The target is an HPt domain-containing protein from Alphaproteobacteria, and the binder is a nanobody.

Target sequence: MSTGPGSGGGAVDFDHLETYCAGDMQVVTDVLVVFREQAQAWAERLADPGEGGPSEGWRDLAHTIKGAARGIGALALGEAADRAEHGAPSDLAAVRAELDAAVAEVEGYLTRIGGG
Starting binder sequence: QVQLVESGGGSVQAGGSLRLSCAASGKTFSILAVGWFRQAPGKEREGVAALIIVLGLTYYADSVKGRFTVSLDNAKNTVYLQMNSLKPEDTALYYCAARTSVSNDYLSPEYYLYWGQGTQVTVSA

The two are predicted to dock like this:
Amino acid sequence: MSTGPGSGGGAVDFDHLETYCAGDMQVVTDVLVVFREQAQAWAERLADPGEGGPSEGWRDLAHTIKGAARGIGALALGEAADRAEHGAPSDLAAVRAELDAAVAEVEGYLTRIGGG
Amino acid sequence: QVQLVESGGGSVQAGGSLRLSCAASGKTFSILAVGWFRQAPGKEREGVAALIIVLGLTYYADSVKGRFTVSLDNAKNTVYLQMNSLKPEDTALYYCAARTSVSNDYLSPEYYLYWGQGTQVTVSA
């Protein structure tokens, strides 16, 4: 699997976060750990949106996911969340798919920088 | 170092609103989260709200959920606490605080390294 900018589809642009954190890898790690923990809670809220969609608050959930995704450089997740925030509950399936992809990338990244 | 300055405190009748500001200066890139805390006379300092800056994630004490909102203005390096539907029990000295870690409870004061001097909020019955 390719690495680096423009390498063809990492779900997360980690250079974005590293630049934001001024290269402080402990801060990068801490932010990504928080994202992973929150993503578990979001996945649970997304897991059963119901046949007619989730209950009240789904646009706020999408808005929250959008901000967090953009914060760590998860572009596709951010776009899916933006679409859901301005669309319909049926758009949340794409949010869940992109969330899973972003989490997988975050887990791999944390292993790579922690495993050295 | 980081310097934090609160403002916006004052007196208001129950049911009213206030907006507190926390202006940050200095080495602000090291700040990961900002929290709002309050302390009434004779009581321990308690967490009210927190914001993880880069993620935009917020946390609230149960006693203020639905009434208080924390937000960030990146251009001004300022975090706000909008306090609506104020009650006499919200009367306290309010502090903003900043931390450089995220491994634990965001409403626990022991994890915060930098503190402002506080701004008084008084809510009359």

The structures and binding changes described here are all computed, not measured in the lab. Numbering is sequential along each chain.

### Design 1: L55F

The binder bearing L55F is predicted to engage the target far less tightly than the baseline, here the starting binder, which stays in place. L55 sits in CDR2, where it packs against the target's V31, V34 and A68 and shares a backbone-to-backbone H-bond with A68. With F55 the model no longer places the binder confidently. Phenylalanine is as greasy as leucine but bulkier, so the likely problem is size.

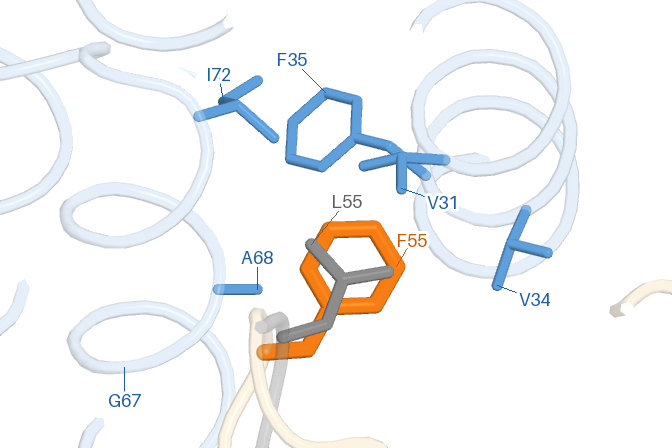
Close-up of L55F: old side chain gray, new one orange, and target residues V31, V34, F35, G67, A68 and I72 blue. Only one of the repeated predictions is pictured each time, with dashes for its possible hydrogen bonds; the text follows the consensus of the predictions, so the two can differ.

### Design 2: F29S

The predicted binding outcome for F29S, with the baseline as the point of comparison, is a gain, and S29 is carried forward. Position 29 is in CDR1. Neither the old phenylalanine nor the new serine holds a steady contact with the target, so the contacts don't explain the improvement. Serine is small and polar, which may simply suit a loop position that isn't buried against the target.

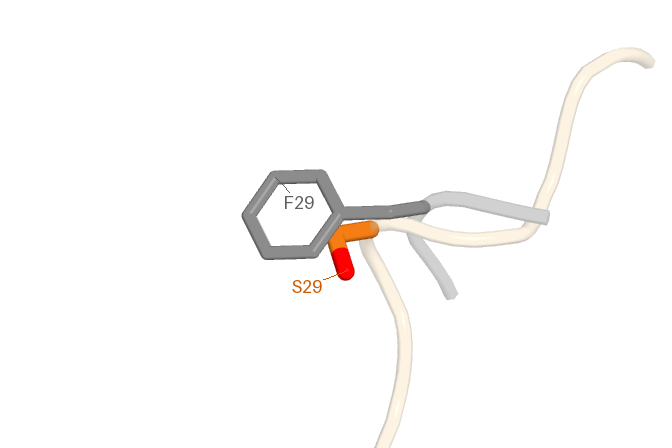
Close-up of F29S, with no target residue close enough to be drawn.

### Design 3: L57H + S103R

Flagging L57H + S103R: probably much looser than the baseline, by prediction, so neither edit is kept. L57, in CDR2, packs on the target's Q38 and W42; S103, in CDR3, has no steady contact. The edited complex has no trustworthy pose, so the new contacts can't be read. Swapping a greasy leucine for a more polar histidine plausibly hurts, but S103R came along too, and the blame can't be divided.

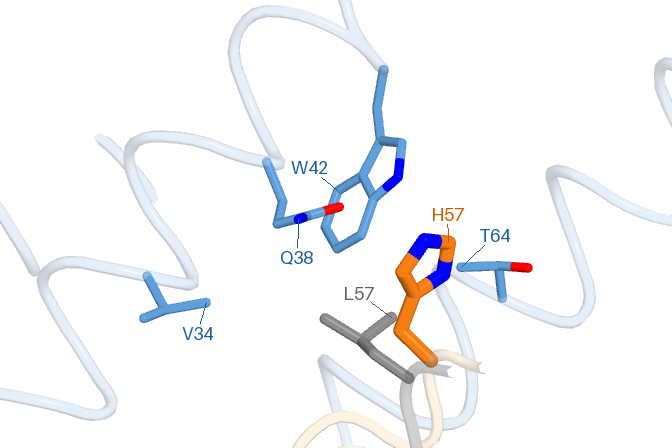
Close-up of L57H, with target residues V34, Q38, W42 and T64.

### Design 4: L32E + L55I + S103K

Entry for the L32E + L55I + S103K variant: a severely impaired binder, as predicted, and the baseline stands. L32, in CDR1, packs on the target's V27, and L55 sits against V31, V34 and A68; S103 makes no steady contact. The model loses confidence in the pose. Putting a negative charge at 32, beside a greasy valine, is a likely contributor, though the three edits aren't separated.

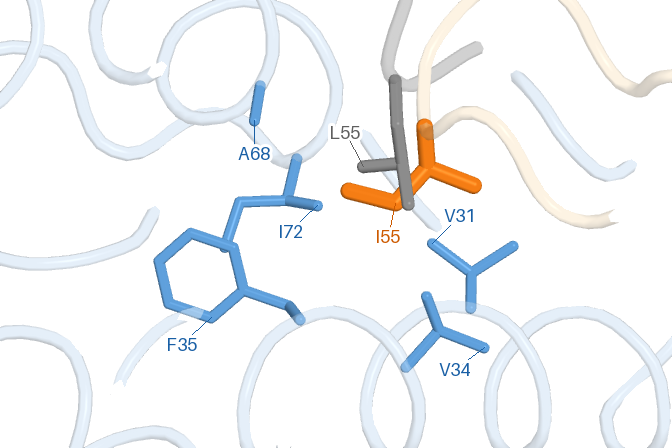
Close-up of L55I, with target residues V31, V34, F35, A68 and I72.

### Design 5: L57I + T100I

If the binder undergoes L57I + T100I, its complex with the target is expected to form far less readily, so the baseline is unchanged. Yet I57 still packs on the target's Q38 and W42 and even adds A68, while position 100, in CDR3, has no steady contact before or after. The contacts don't account for so large a loss, a reminder that a contact list is not a measure of affinity.

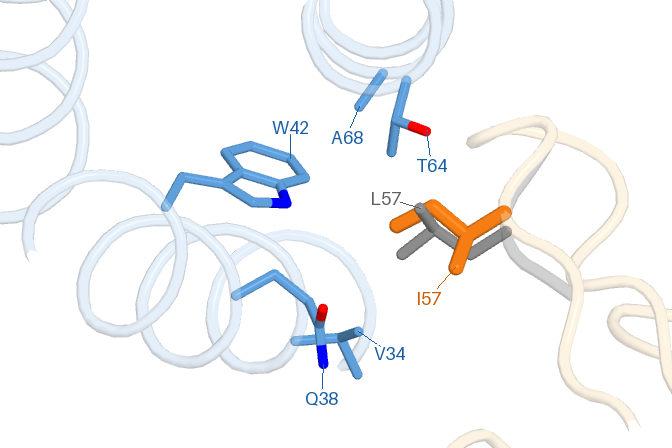
Close-up of L57I, with target residues V34, Q38, W42, T64 and A68.

### Design 6: T100N + Y106V

The binder bearing T100N + Y106V is predicted to engage the target more tightly than the baseline does, and both edits are carried forward. Both positions are in CDR3. Y106 only grazes the target's V34, and V106 has no steady contact; N100 has none either, like T100 before it. Nearby, S103 now packs on the target's D30. Trimming a bulky aromatic may let the loop settle, but the two edits aren't tested apart.

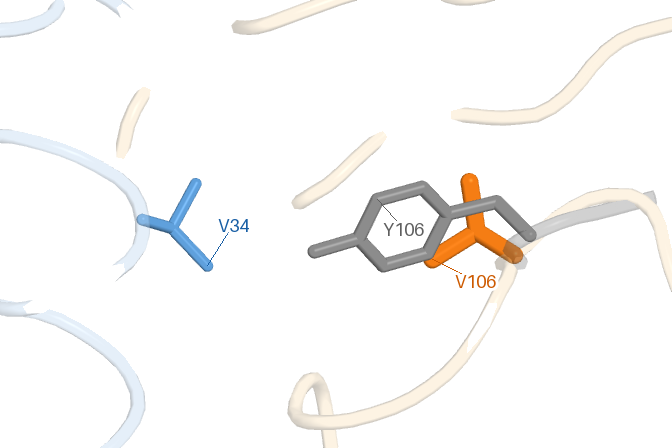
Close-up of Y106V, with target residue V34.

### Design 7: L55F + L57M + V102Y

The predicted outcome for L55F + L57M + V102Y, set against the baseline, is a heavy loss, and nothing is kept. The edits replace L55 on V31, V34 and A68, L57 on Q38 and W42, and V102, a CDR3 residue packed on the target's D30, V31 and V34. No reliable pose emerges. L55F also fails alone on the earlier baseline, so added bulk at 55 is a reasonable suspect; the other two edits remain unresolved.

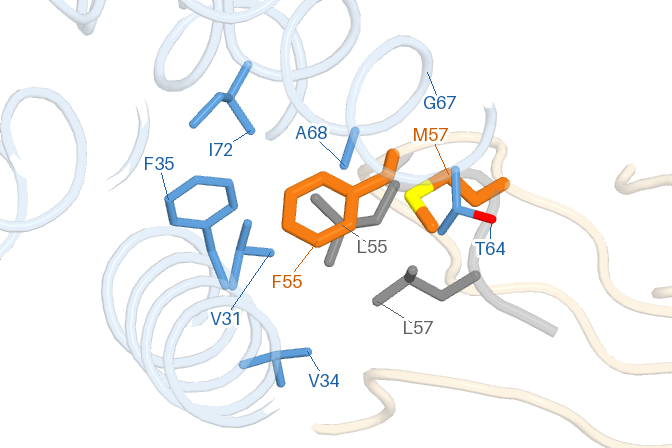
Close-up of L55F and L57M, with target residues V31, V34, F35, T64, G67, A68 and I72.

### Design 8: I53V + L55Y

Flagging I53V + L55Y: probably far looser than the baseline, on the model's reckoning, so the baseline holds. I53, in CDR2, only brushes the target's Y20, whereas L55 is packed on V31, V34 and A68. The edited pose can't be trusted. Tyrosine is larger than leucine and brings a polar hydroxyl, a poor match for that greasy contact, though I53V may share the blame.

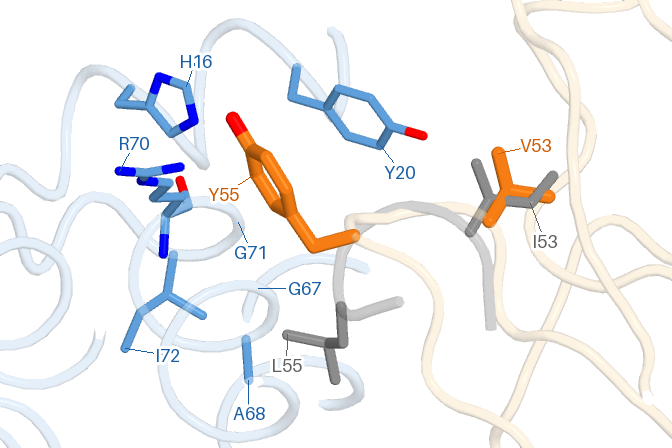
Close-up of L55Y and I53V, laid onto the earlier design's pose, with target residues H16, Y20, G67, A68, R70, G71 and I72.

### Design 9: L32F + V54G + L57I

Entry for the L32F + V54G + L57I variant: a badly impaired binder by prediction, with no edit retained. L32 packs on the target's V27, V54 in CDR2 on Y20, V31 and G71, and L57 on Q38 and W42. The new complex isn't confidently placed. Glycine has no side chain to fill V54's place, which probably costs something, but the edits come as a set.

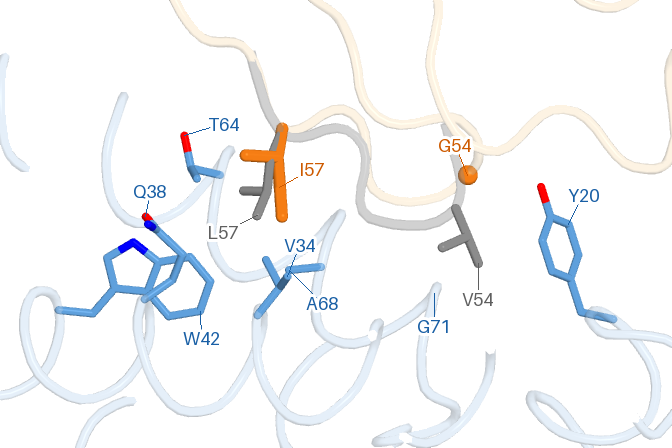
Close-up of L57I and V54G, laid onto the earlier design's pose, with target residues Y20, V34, Q38, W42, T64, A68 and G71.

### Design 10: V54F + Y59R + S103A

If the binder undergoes V54F + Y59R + S103A, its complex is expected to form far less readily, and the baseline stays. V54 packs on the target's Y20, V31 and G71; Y59, also in CDR2, lightly touches V34 and Q38; S103 packs on D30. None of the replacements has a dependable pose. Phenylalanine may be too big for valine's spot, but no single edit can be singled out.

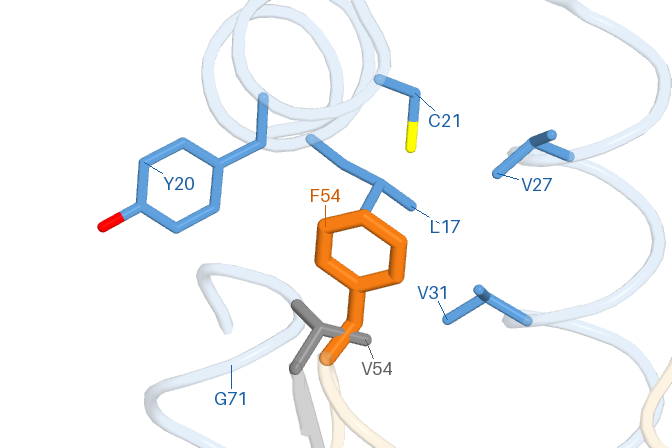
Close-up of V54F, with target residues L17, Y20, C21, V27, V31 and G71.

### Design 11: V102R

The binder bearing V102R is predicted to engage the target far less tightly than the baseline does, so V102 remains. This isn't for want of contacts: R102 forms a salt bridge with the target's E37 and packs on D30, V33 and V34. Around it, L32 moves from V27 to V31, L55 gains F35, and S103 loses D30. The contacts don't explain the size of the loss; one well-matched charge pair evidently doesn't guarantee a better prediction.

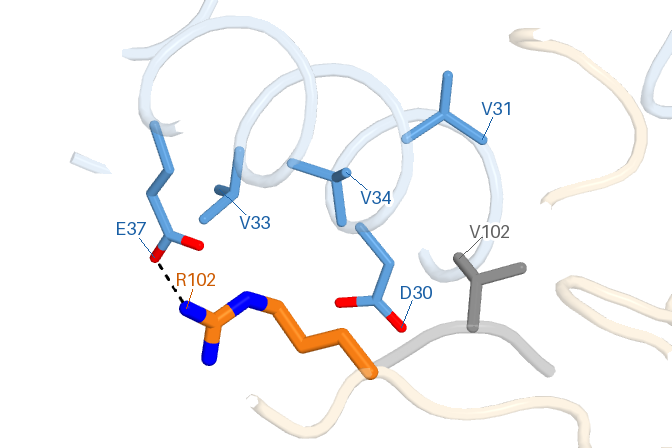
Close-up of V102R, with target residues D30, V31, V33, V34 and E37.

### Design 12: N100R + V102R + V106Y

The predicted outcome for N100R + V102R + V106Y, against the baseline, is a gain, and all three edits are carried forward, returning position 106 to tyrosine. The pose shifts. R100 forms a salt bridge with the target's D24 and an H-bond to Q26. R102 pairs with D30 and E37, and its backbone H-bonds to D30. Y106 just grazes V34, S29 now packs on C21, and L32 on D30 and V31. Two arginines facing acidic residues make good charge sense, but since V102R fails alone, the gain belongs to the combination.

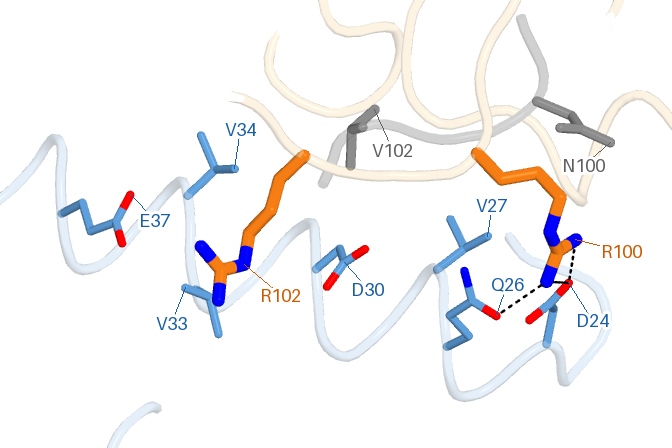
Close-up of V102R and N100R, with target residues D24, Q26, V27, D30, V33, V34 and E37.

### Design 13: I53T + V54L + R100S

Flagging I53T + V54L + R100S: probably looser than the baseline, by prediction, and none is kept. T53 loses I53's packing on the target's Y20. L54 keeps V54's contacts with Y20, V31 and G71 and adds L17. S100 gives up the salt bridge with D24 and the H-bond to Q26, only skimming D30. Losing that charge pair is the likeliest cost, though I53T may add to it.

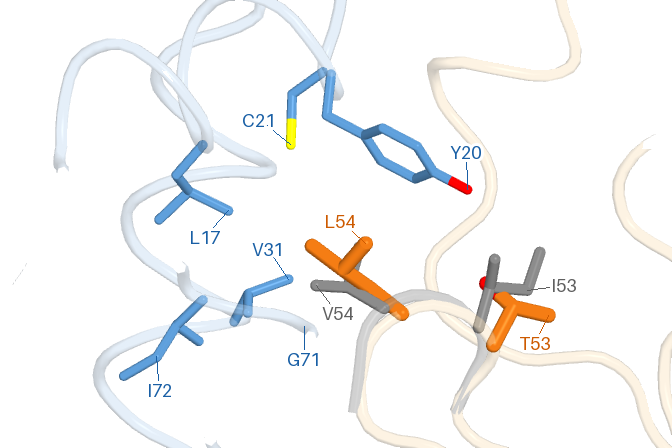
Close-up of V54L and I53T, with target residues L17, Y20, C21, V31, G71 and I72.

### Design 14: R100S

Entry for the R100S variant: an impaired binder, as predicted, so R100 stays. This is the edit from the previous design on its own. Again the salt bridge with the target's D24 and the H-bond to Q26 disappear, leaving a faint touch on D30. Serine carries no charge to answer D24, which fits the loss and shows that R100S is enough to weaken predicted binding here.

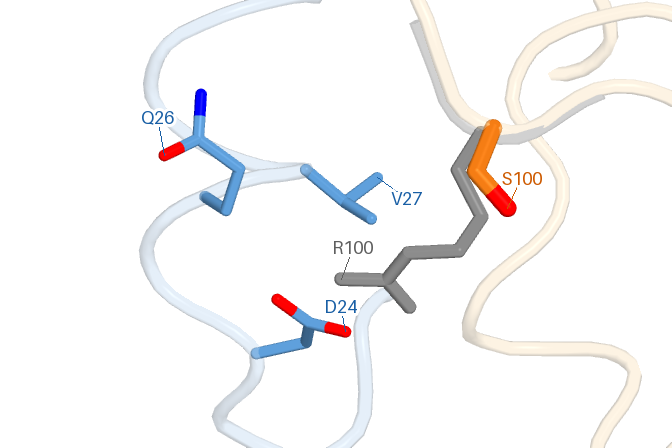
Close-up of R100S, with target residues D24, Q26 and V27.

### Design 15: S30P + L32K + R102K

If the binder undergoes S30P + L32K + R102K, its complex is expected to form far less readily, and the baseline is unchanged. P30, in CDR1, touches the target's D24 and V27 as lightly as S30 did. K32 keeps D30 but loses V31. K102 merely grazes D30, without R102's salt bridges or backbone H-bond. Lysine keeps the positive charge but not the contacts, so charge alone seems insufficient, with the caveat that three edits changed together.

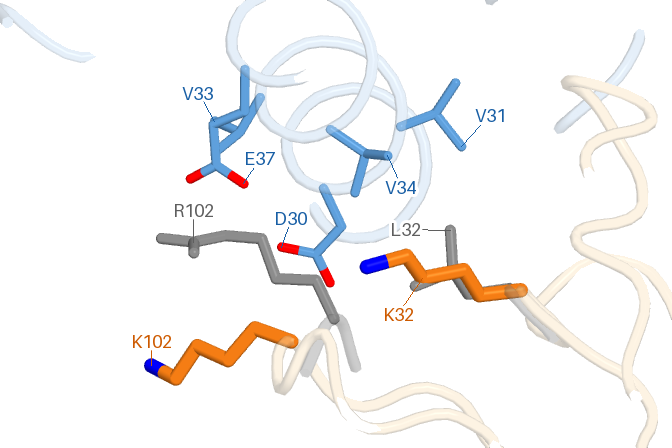
Close-up of R102K and L32K, with target residues D30, V31, V33, V34 and E37.

### Design 16: S29T + L32I + I52R

The binder bearing S29T + L32I + I52R is predicted to engage the target far less tightly than the baseline does, and no edit is kept. S29 packs on the target's C21, L32 on D30 and V31, and I52, in CDR2, lightly touches V34. The model offers no pose worth reading. A charged arginine near greasy V34 is the most obvious mismatch, but the other edits aren't cleared.

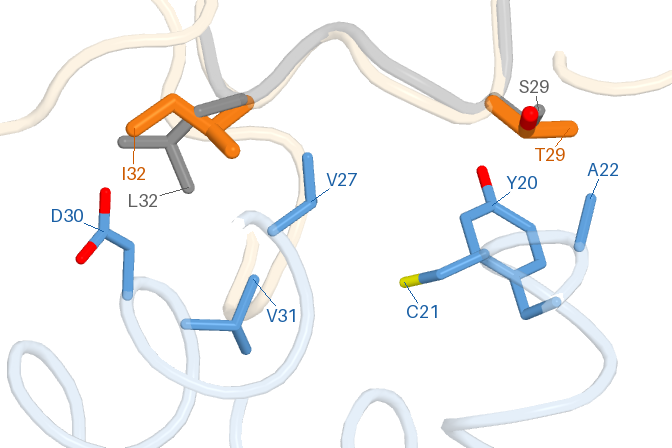
Close-up of S29T and L32I, laid onto the earlier design's pose, with target residues Y20, C21, A22, V27, D30 and V31.

### Design 17: L32M + R100S

The predicted outcome for L32M + R100S, compared with the baseline, is a loss, and both residues revert. M32 keeps L32's packing on the target's D30 and V31 and adds V34. S100 again lacks the salt bridge with D24 and the H-bond to Q26. Since R100S weakens the prediction alone, it probably accounts for much of this; methionine's extra contact doesn't make up for it.

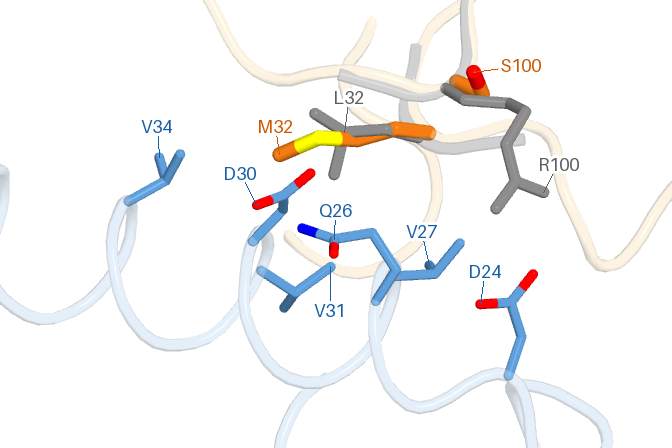
Close-up of L32M and R100S, with target residues D24, Q26, V27, D30, V31 and V34.

### Design 18: S29T + S30G + L57P

Flagging S29T + S30G + L57P: probably far looser than the baseline, by prediction, so the baseline stands. S29 packs on the target's C21, S30 brushes D24 and V27, and L57 now packs on Q38 alone. The edited complex has no reliable pose. Proline is rigid and smaller than leucine, so L57P is a plausible culprit, but the design doesn't isolate it.

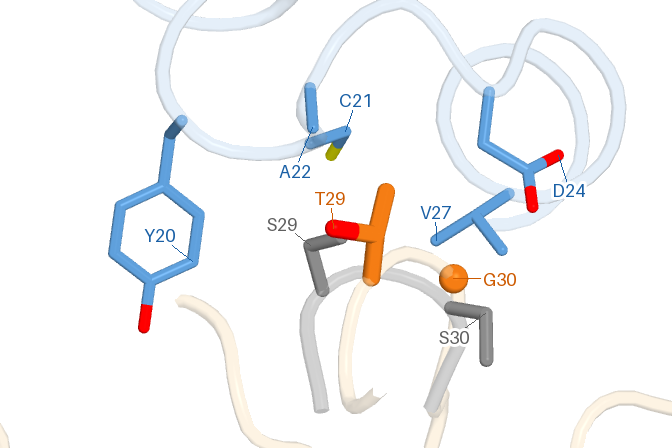
Close-up of S29T and S30G, laid onto the earlier design's pose, with target residues Y20, C21, A22, D24 and V27.

### What this target wants from a binder

The best design overall is the one carrying F29S, T100R and V102R relative to the start, and it is predicted to bind far better than the starting binder.

Final binder sequence: QVQLVESGGGSVQAGGSLRLSCAASGKTSSILAVGWFRQAPGKEREGVAALIIVLGLTYYADSVKGRFTVSLDNAKNTVYLQMNSLKPEDTALYYCAARRSRSNDYLSPEYYLYWGQGTQVTVSA

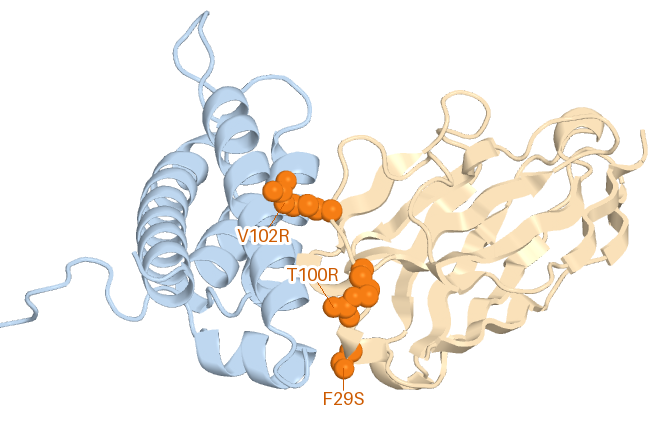
The whole final complex, with the target pale blue, the binder pale orange, and the side chains that differ from the start as orange spheres.

The predictions favor a greasy CDR2 flanked by positive charge in CDR3. At 55, keep leucine against the target's V31, V34, F35 and A68: phenylalanine fails alone, and isoleucine and tyrosine fail in company. At 57, leucine is also the safe choice, since every replacement sits in a much weaker design, though never by itself. At 54, valine suits Y20, V31 and G71; glycine and phenylalanine appear only in large losses, while leucine keeps the contacts and remains unsettled.

In CDR3, arginine at 100 answers D24, and serine there is worse even alone. Arginine at 102 faces D30 and E37, but it helps only alongside the edits at 100 and 106, and lysine looks like a poor stand-in. In CDR1, serine at 29 is favored over phenylalanine, and leucine at 32 has no better replacement among those tried, all of them in combinations. The things to avoid are oversized side chains at 55, uncharged ones at 100, and judging a design by its contacts alone.